# Shaping a minibinder against a flavodoxin domain

A phenylalanine sits in the middle of the binding site on this target, a flavodoxin domain-containing protein from the Terrabacteria group. Methionines and leucines on the same helix extend it into a hydrophobic patch, bordered by charged side chains.

Target sequence: MIIVYESKTGFTKKYADMLAEKTKLKAYRVKELPESVKDEEIIFLGWLKAGKIQGLGKARKYNVKAVCASGTARTAEPDEETVIARNKVKGIPFFYLRGGCLPLKELKGMDKILMSMFLKILKSRKEKDERINEAISNIVNGFDGVREENLEPVLKWLDKNK

Starting binder, 65 residues: NDMTPEEMFLTLNDMVRSYFPDDPDLLPAILREFARLGHGAGEEHPDDDVAIAVLFRRIAEWRAQ

Computed backbone of the complex, before any changes:
């Protein structure tokens, strides 16, 4: 089995590197997958954009056995069931891994427009609970939610399927 | 790179619905307001306000279909 990943801002790569260290499995970018390992069983790690797991389209022609998706929120947005359906990964193991986001000042293009708009929506709320205040801080300051503990379900699955 | 305007709108909708599930009119109201004003608040990146206004007008037109 090998680890295959797609990363934009490095958070998914952090999980891929961490998983590789813990499991001794080799990790590859989906765009750089060597011919010698193309028939290997794959655990795929991608990042979420509009509920779509980036890089999964390229990975589908290989032997994908499990999928990890990373995003900025505490849980998959809009929800895990919708993400599974949008990505047609029903019937294989799916794991959400909280990643992170860059500070607003470092964002460009549509990413910056999106987060600026969402920030304005959050700030416009008259009542702000802990979740809203967390989101405001994370958008402005950036956030790194990558933690080893988030890989525990993945590691348990790998142990059962040796 | 490159989130399309459609992907941006879908992502925004997913986020708003996740944070405010009991307010089904929130996103439509916000889109109408941003389209009416032509731009956002202009807080940290004033030049982004023009891009936001154009995008919101396009999204509002799409949602009205």

All structures and binding outcomes here come from computation, and none has been measured.

That phenylalanine is Phe118. Initially, binder helix 1 lays Met8, Leu12, Met15, Val16 and Tyr19 across the patch, while its Glu7 and Asp14 form salt bridges with target Lys49 and Arg86. Each variant mutates the template, meaning the best binder so far, and is compared with it.

## 1. E43Q

E43Q, placed in the starting design, leaves predicted binding about where it was. Neither glutamate nor glutamine holds a contact with the target from this helix 2 position, so the charge appears unimportant. The template is unchanged.

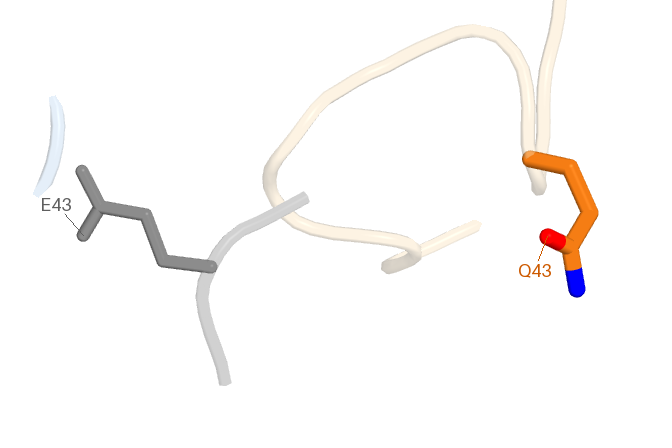
E43Q, with the old binder overlaid on the new pose, the old side chain gray and the new orange; target residues, blue in close-ups, are too distant to appear. Throughout, dashed lines are the polar contacts of just the one model drawn; some don't hold up in repeat predictions, and the text doesn't count them.

## 2. N1A, E7D, V16A

The model suggests that N1A, E7D and V16A leave affinity far lower. In the template, Asn1 only grazes the target, Glu7 pairs with target Lys49, and Val16 rests on target Phe118. Shortening the last two could weaken both charge pairing and hydrophobic packing, but the variant cannot be placed reliably, so the cause is uncertain. All three are dropped.

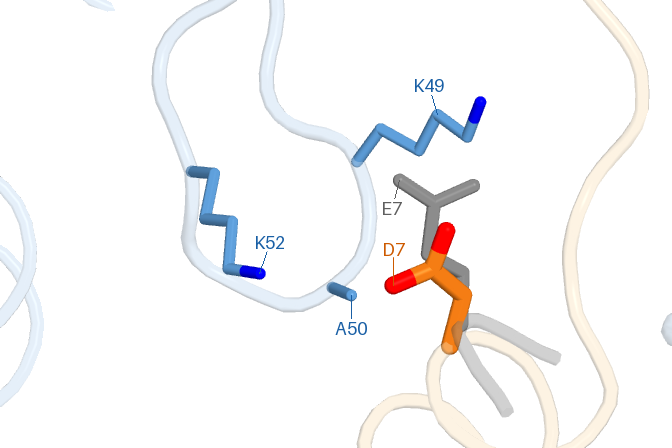
E7D beside target Lys49, Ala50 and Lys52.

## 3. Y19F

Here is the call for Y19F: predicted binding is up. On helix 1, Tyr19 touches target Phe118, Arg131 and Ala135. Phenylalanine keeps these, adds target Leu122 and Ile132, and makes a backbone hydrogen bond to Arg131. Without its hydroxyl, the ring may settle better among nonpolar neighbors in this particular design. This variant becomes the template.

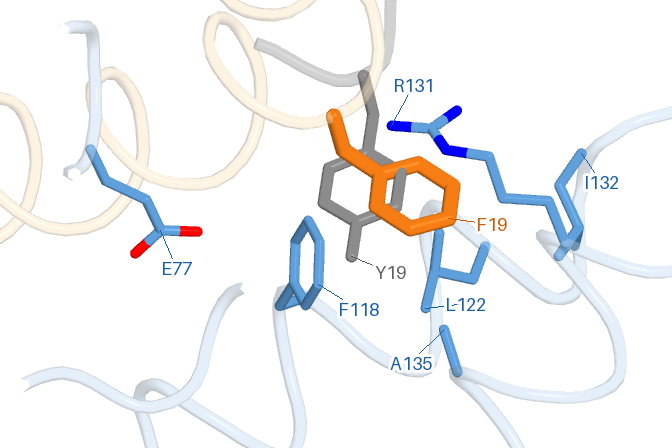
Y19F among target Phe118, Leu122, Arg131, Ile132 and Ala135.

## 4. M3Y, L12A

Introducing M3Y and L12A shifts predicted binding sharply for the worse. In the opening loop, Tyr3 retains methionine's contacts with target Met110 and Leu114, reaches target Lys49 and hydrogen-bonds to Asp111. On helix 1, however, Ala12 loses leucine's hold on target Met117, Phe118 and Ile121. A gap over the patch is the likely cost, although the mutations are not tested separately. Neither is kept.

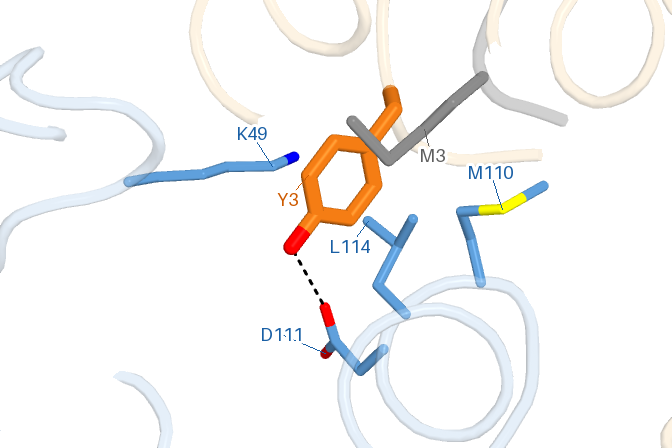
M3Y near target Lys49, Met110, Asp111 and Leu114.

## 5. S18R

Modelled affinity after S18R is far lower than before. On helix 1, Ser18 lies against target Glu77 and Pro78. Arginine gains a salt bridge to Glu77 and a backbone hydrogen bond to target Arg131, but binder Val16 loses target Phe118 and binder Phe19 loses target Ile132. In this setting, the longer side chain seems to come at the expense of nearby packing. The template keeps serine.

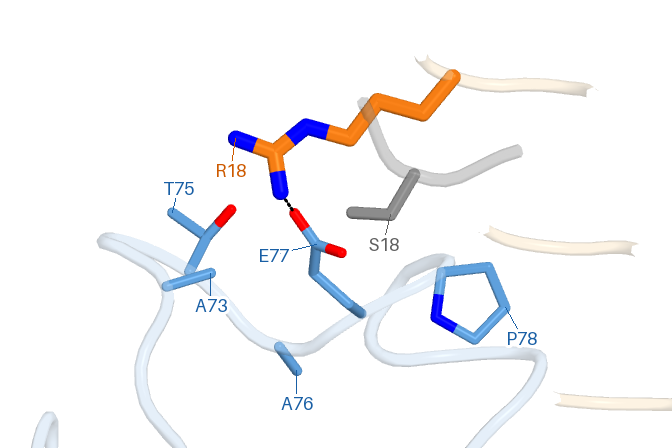
S18R beside target Thr75, Ala76, Glu77 and Pro78.

## 6. L10A

For L10A, the prediction is essentially flat. Leu10 on helix 1 only brushes target Ala50, and alanine makes no lasting contact, so there is apparently little to lose. The mutation is not carried forward.

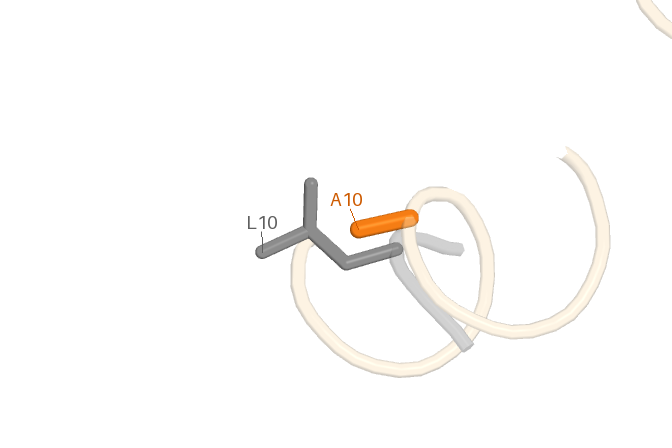
L10A, with no target residue near enough to draw.

## 7. R17Q, E33R

R17Q and E33R, placed in the template, leave computed binding roughly unchanged. Glutamine gives up the faint contact of Arg17 with target Pro78, and position 33 on helix 2 engages the target with neither charge. Both appear peripheral, and the template stands.

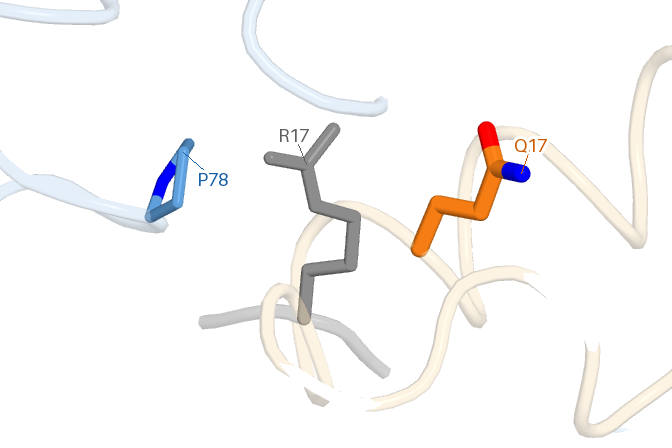
R17Q near target Pro78.

## 8. T11S, S18R, G38A

The model puts affinity far lower with T11S, S18R and G38A. In the template, Thr11 meets target Ala50 and Leu114, Ser18 meets target Glu77 and Pro78, and Gly38 on helix 2 has no stable partner. No trustworthy bound arrangement emerges, so contacts cannot explain the loss, though S18R alone already fares badly in this template. All three are discarded.

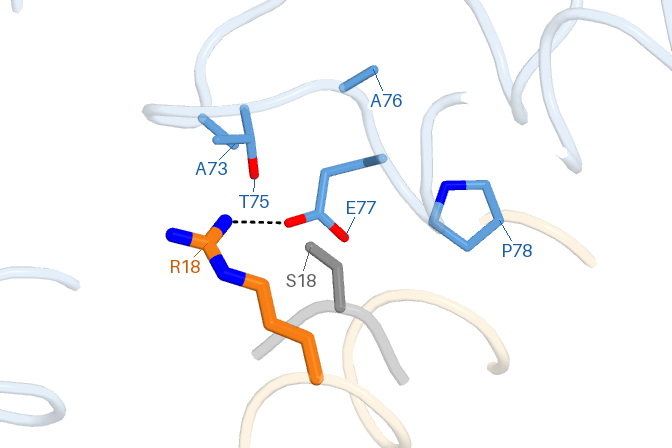
S18R with target Ala73, Thr75, Glu77 and Pro78.

## 9. L10I, F19Y, L55W

The call for L10I, F19Y and L55W is that predicted binding rises. Ile10 settles against target Ala50, which leucine only skimmed. On helix 3, the larger Trp55 keeps leucine's contacts with target Ile113 and Met117 and adds Met110. Tyr19, meanwhile, gives up target Leu122 and Ile132. Broader hydrophobic coverage from positions 10 and 55 plausibly supplies the gain, but neither can be credited alone. All three mutations enter the template.

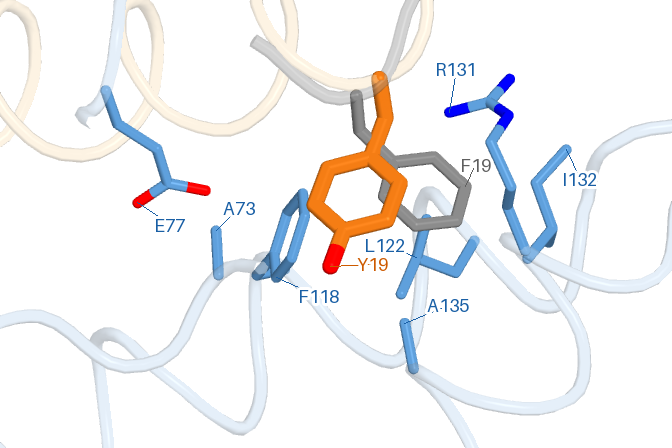
F19Y among target Phe118, Leu122, Arg131, Ile132 and Ala135.

## 10. S18R

S18R, placed in this new template, shifts predicted binding unfavorably. Where serine simply touches target Glu77, arginine adds a salt bridge. However, binder Asp14 loses its bridge to target Arg86, and binder Met8 leaves target Met110. One ion pair seems to be traded for another, with some packing lost as well. Serine stays.

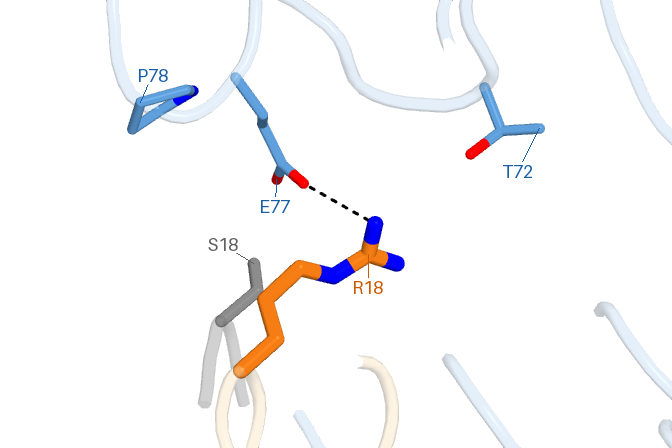
S18R near target Thr72, Glu77 and Pro78.

## 11. S18R, Y19F

The model suggests that S18R with Y19F leaves affinity lower. Arg18 still touches target Glu77 and adds hydrogen bonds to the backbone of target Ala76 and Pro78, while Phe19 regains target Leu122 and Ile132. These added contacts do not explain the decline, and the pair is set aside.

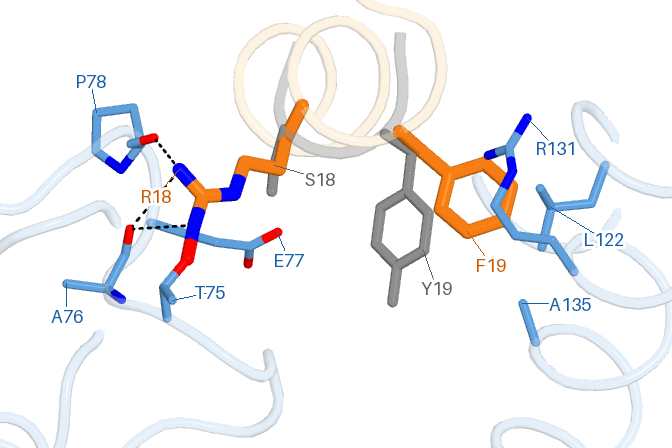
Y19F and S18R with target Ala76, Glu77, Pro78, Leu122 and Arg131.

## 12. S18R, Y19F, F34Y

For S18R, Y19F and F34Y together, predicted binding is down. Arg18 hydrogen-bonds to target Thr75 and pairs with Glu77, Phe19 again widens its contacts, and Tyr34 on helix 2 just reaches target Lys120. Binder Met8 exchanges target Met110 for Met117. No contact clearly accounts for the loss, and the template stands.

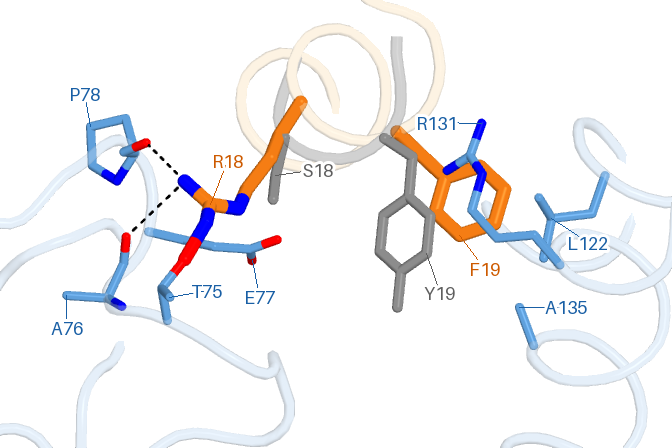
Y19F and S18R with target Thr75, Glu77, Leu122, Arg131 and Ala135.

## 13. T11S, S18R

Placing T11S and S18R in the template weakens computed binding. Ser11 lacks threonine's methyl group but still meets target Ala50 and Leu114. Arg18 keeps the contact with target Glu77 and adds hydrogen bonds to target Thr75 and the Ala76 backbone. These may not repay the cost of ordering and desolvating an arginine in this template. Neither mutation is retained.

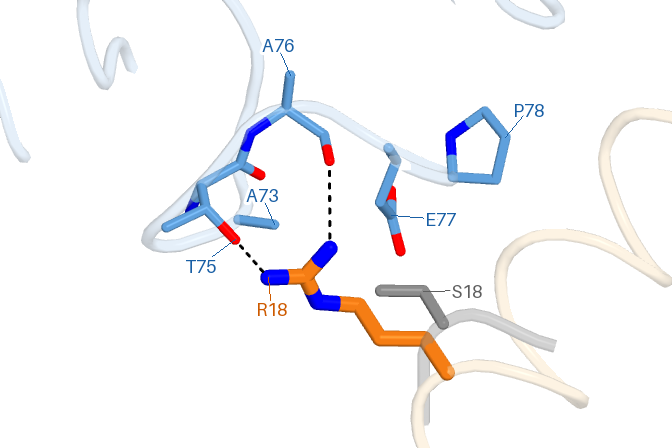
S18R alongside target Thr75, Ala76, Glu77 and Pro78.

## 14. Y19F

Modelled affinity with Y19F stays about where it was. Phenylalanine adds target Leu122 and Ile132, just as in variant 3, but without a clear benefit. The value of removing the hydroxyl evidently depends on the rest of the binder, which now carries Ile10 and Trp55. Tyr19 remains.

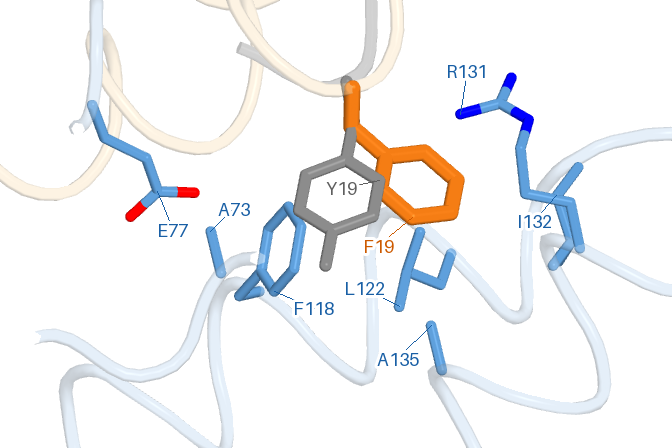
Y19F beside target Phe118, Leu122, Arg131 and Ile132.

## 15. N1Q, I30V, D49P

Here is the call for N1Q, I30V and D49P: predicted binding is down. Gln1 loses a glancing contact with target Met110, and the shorter Val30 on helix 2 no longer reaches target Ile121. On helix 3, proline removes the salt bridge between binder Asp49 and target Lys120. Binder Leu12 and Val16 also lose target Ile121. Both thinner packing and the missing charge could contribute, and none of the mutations is kept.

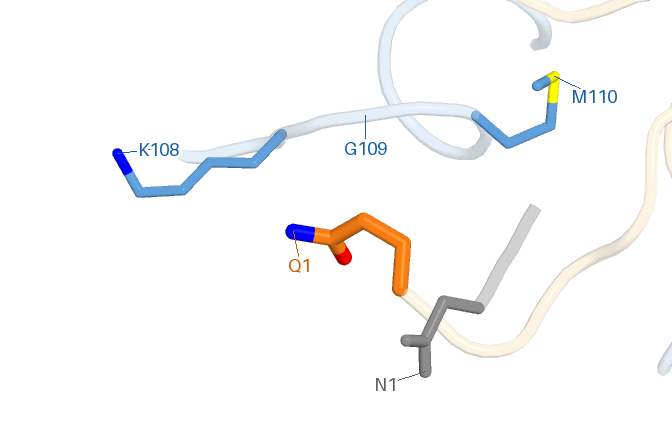
N1Q near target Lys108, Gly109 and Met110.

## 16. L27S

L27S, placed in the template, shifts predicted binding favorably. Leu27, in the loop before helix 2, only grazes target Ile121, and serine has no lasting target contact. Elsewhere, binder Met3 gains target Asp111 and Leu114, and binder Glu7 forms a salt bridge with target Lys49, while some packing against target Ile121 and Arg125 is lost. The effect is probably indirect, with a small polar loop residue letting the binder seat differently. Ser27 joins the template.

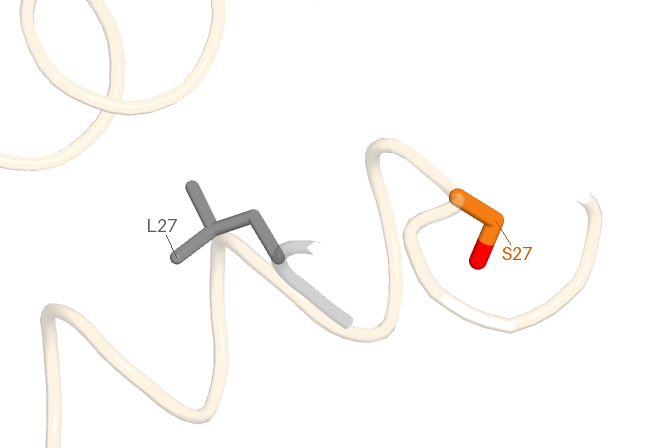
L27S, with the old binder overlaid on the new pose and no target residue close enough to show.

## 17. T11S, S18R

The model suggests that T11S and S18R now leave affinity higher. Ser11 preserves threonine's hydrogen bond to the target Ala50 backbone and its contact with Leu114. Arg18 exchanges serine's hydrogen bonds to target Arg131 for one to target Thr75 and a salt bridge with Glu77.

This sequence differs from variant 13 only by Ser27, so the altered loop may permit a seating that suits the pair. The separate contributions of the two mutations are unknown, and both are carried forward.

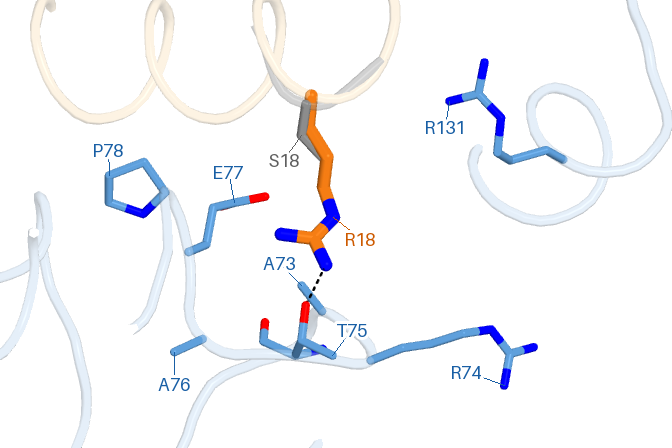
S18R with target Thr75, Glu77, Pro78 and Arg131.

## The resulting design

Variant 17 is the best overall and is predicted to bind far better than the start. It carries L10I, T11S, S18R, L27S and L55W.

Final sequence: NDMTPEEMFISLNDMVRRYFPDDPDLSPAILREFARLGHGAGEEHPDDDVAIAVWFRRIAEWRAQ

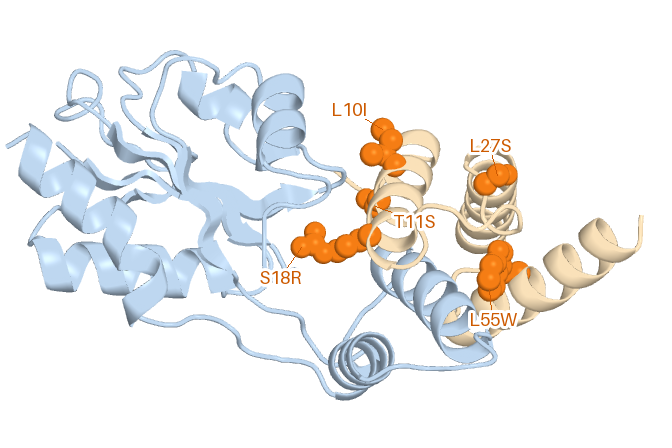
The final complex, with the target pale blue, the binder pale orange and side chains that differ from the start as orange spheres.

## What this target wants

The predictions favor a continuous hydrophobic face on binder helix 1. Met8, Leu12, Met15 and Val16 cover the patch around target Leu114, Met117 and Phe118. Aromatic rings at binder positions 19 and 20 extend that cover toward target Leu122 and Ile132, and either tyrosine or phenylalanine serves at 19 once Ile10 and Trp55 are present. In the final model, those two meet target Ala50 and Met117, respectively.

Around the rim, the favored design supplies complementary charges. Binder Glu7, Asp14, Asp23 and Asp49 pair with target Lys49, Arg86, Arg125 and Lys112, respectively, while a small hydroxyl residue at binder position 11 bonds to the target backbone. Serine is preferred to leucine at loop position 27. Arg18 is favored only alongside Ser11 and Ser27, and every other variant containing it loses predicted affinity.

The predictions argue against combinations that shorten interface side chains such as binder Leu12, Val16 or Ile30, and against adding a salt bridge at the expense of existing packing. Charge changes away from the interface offer little.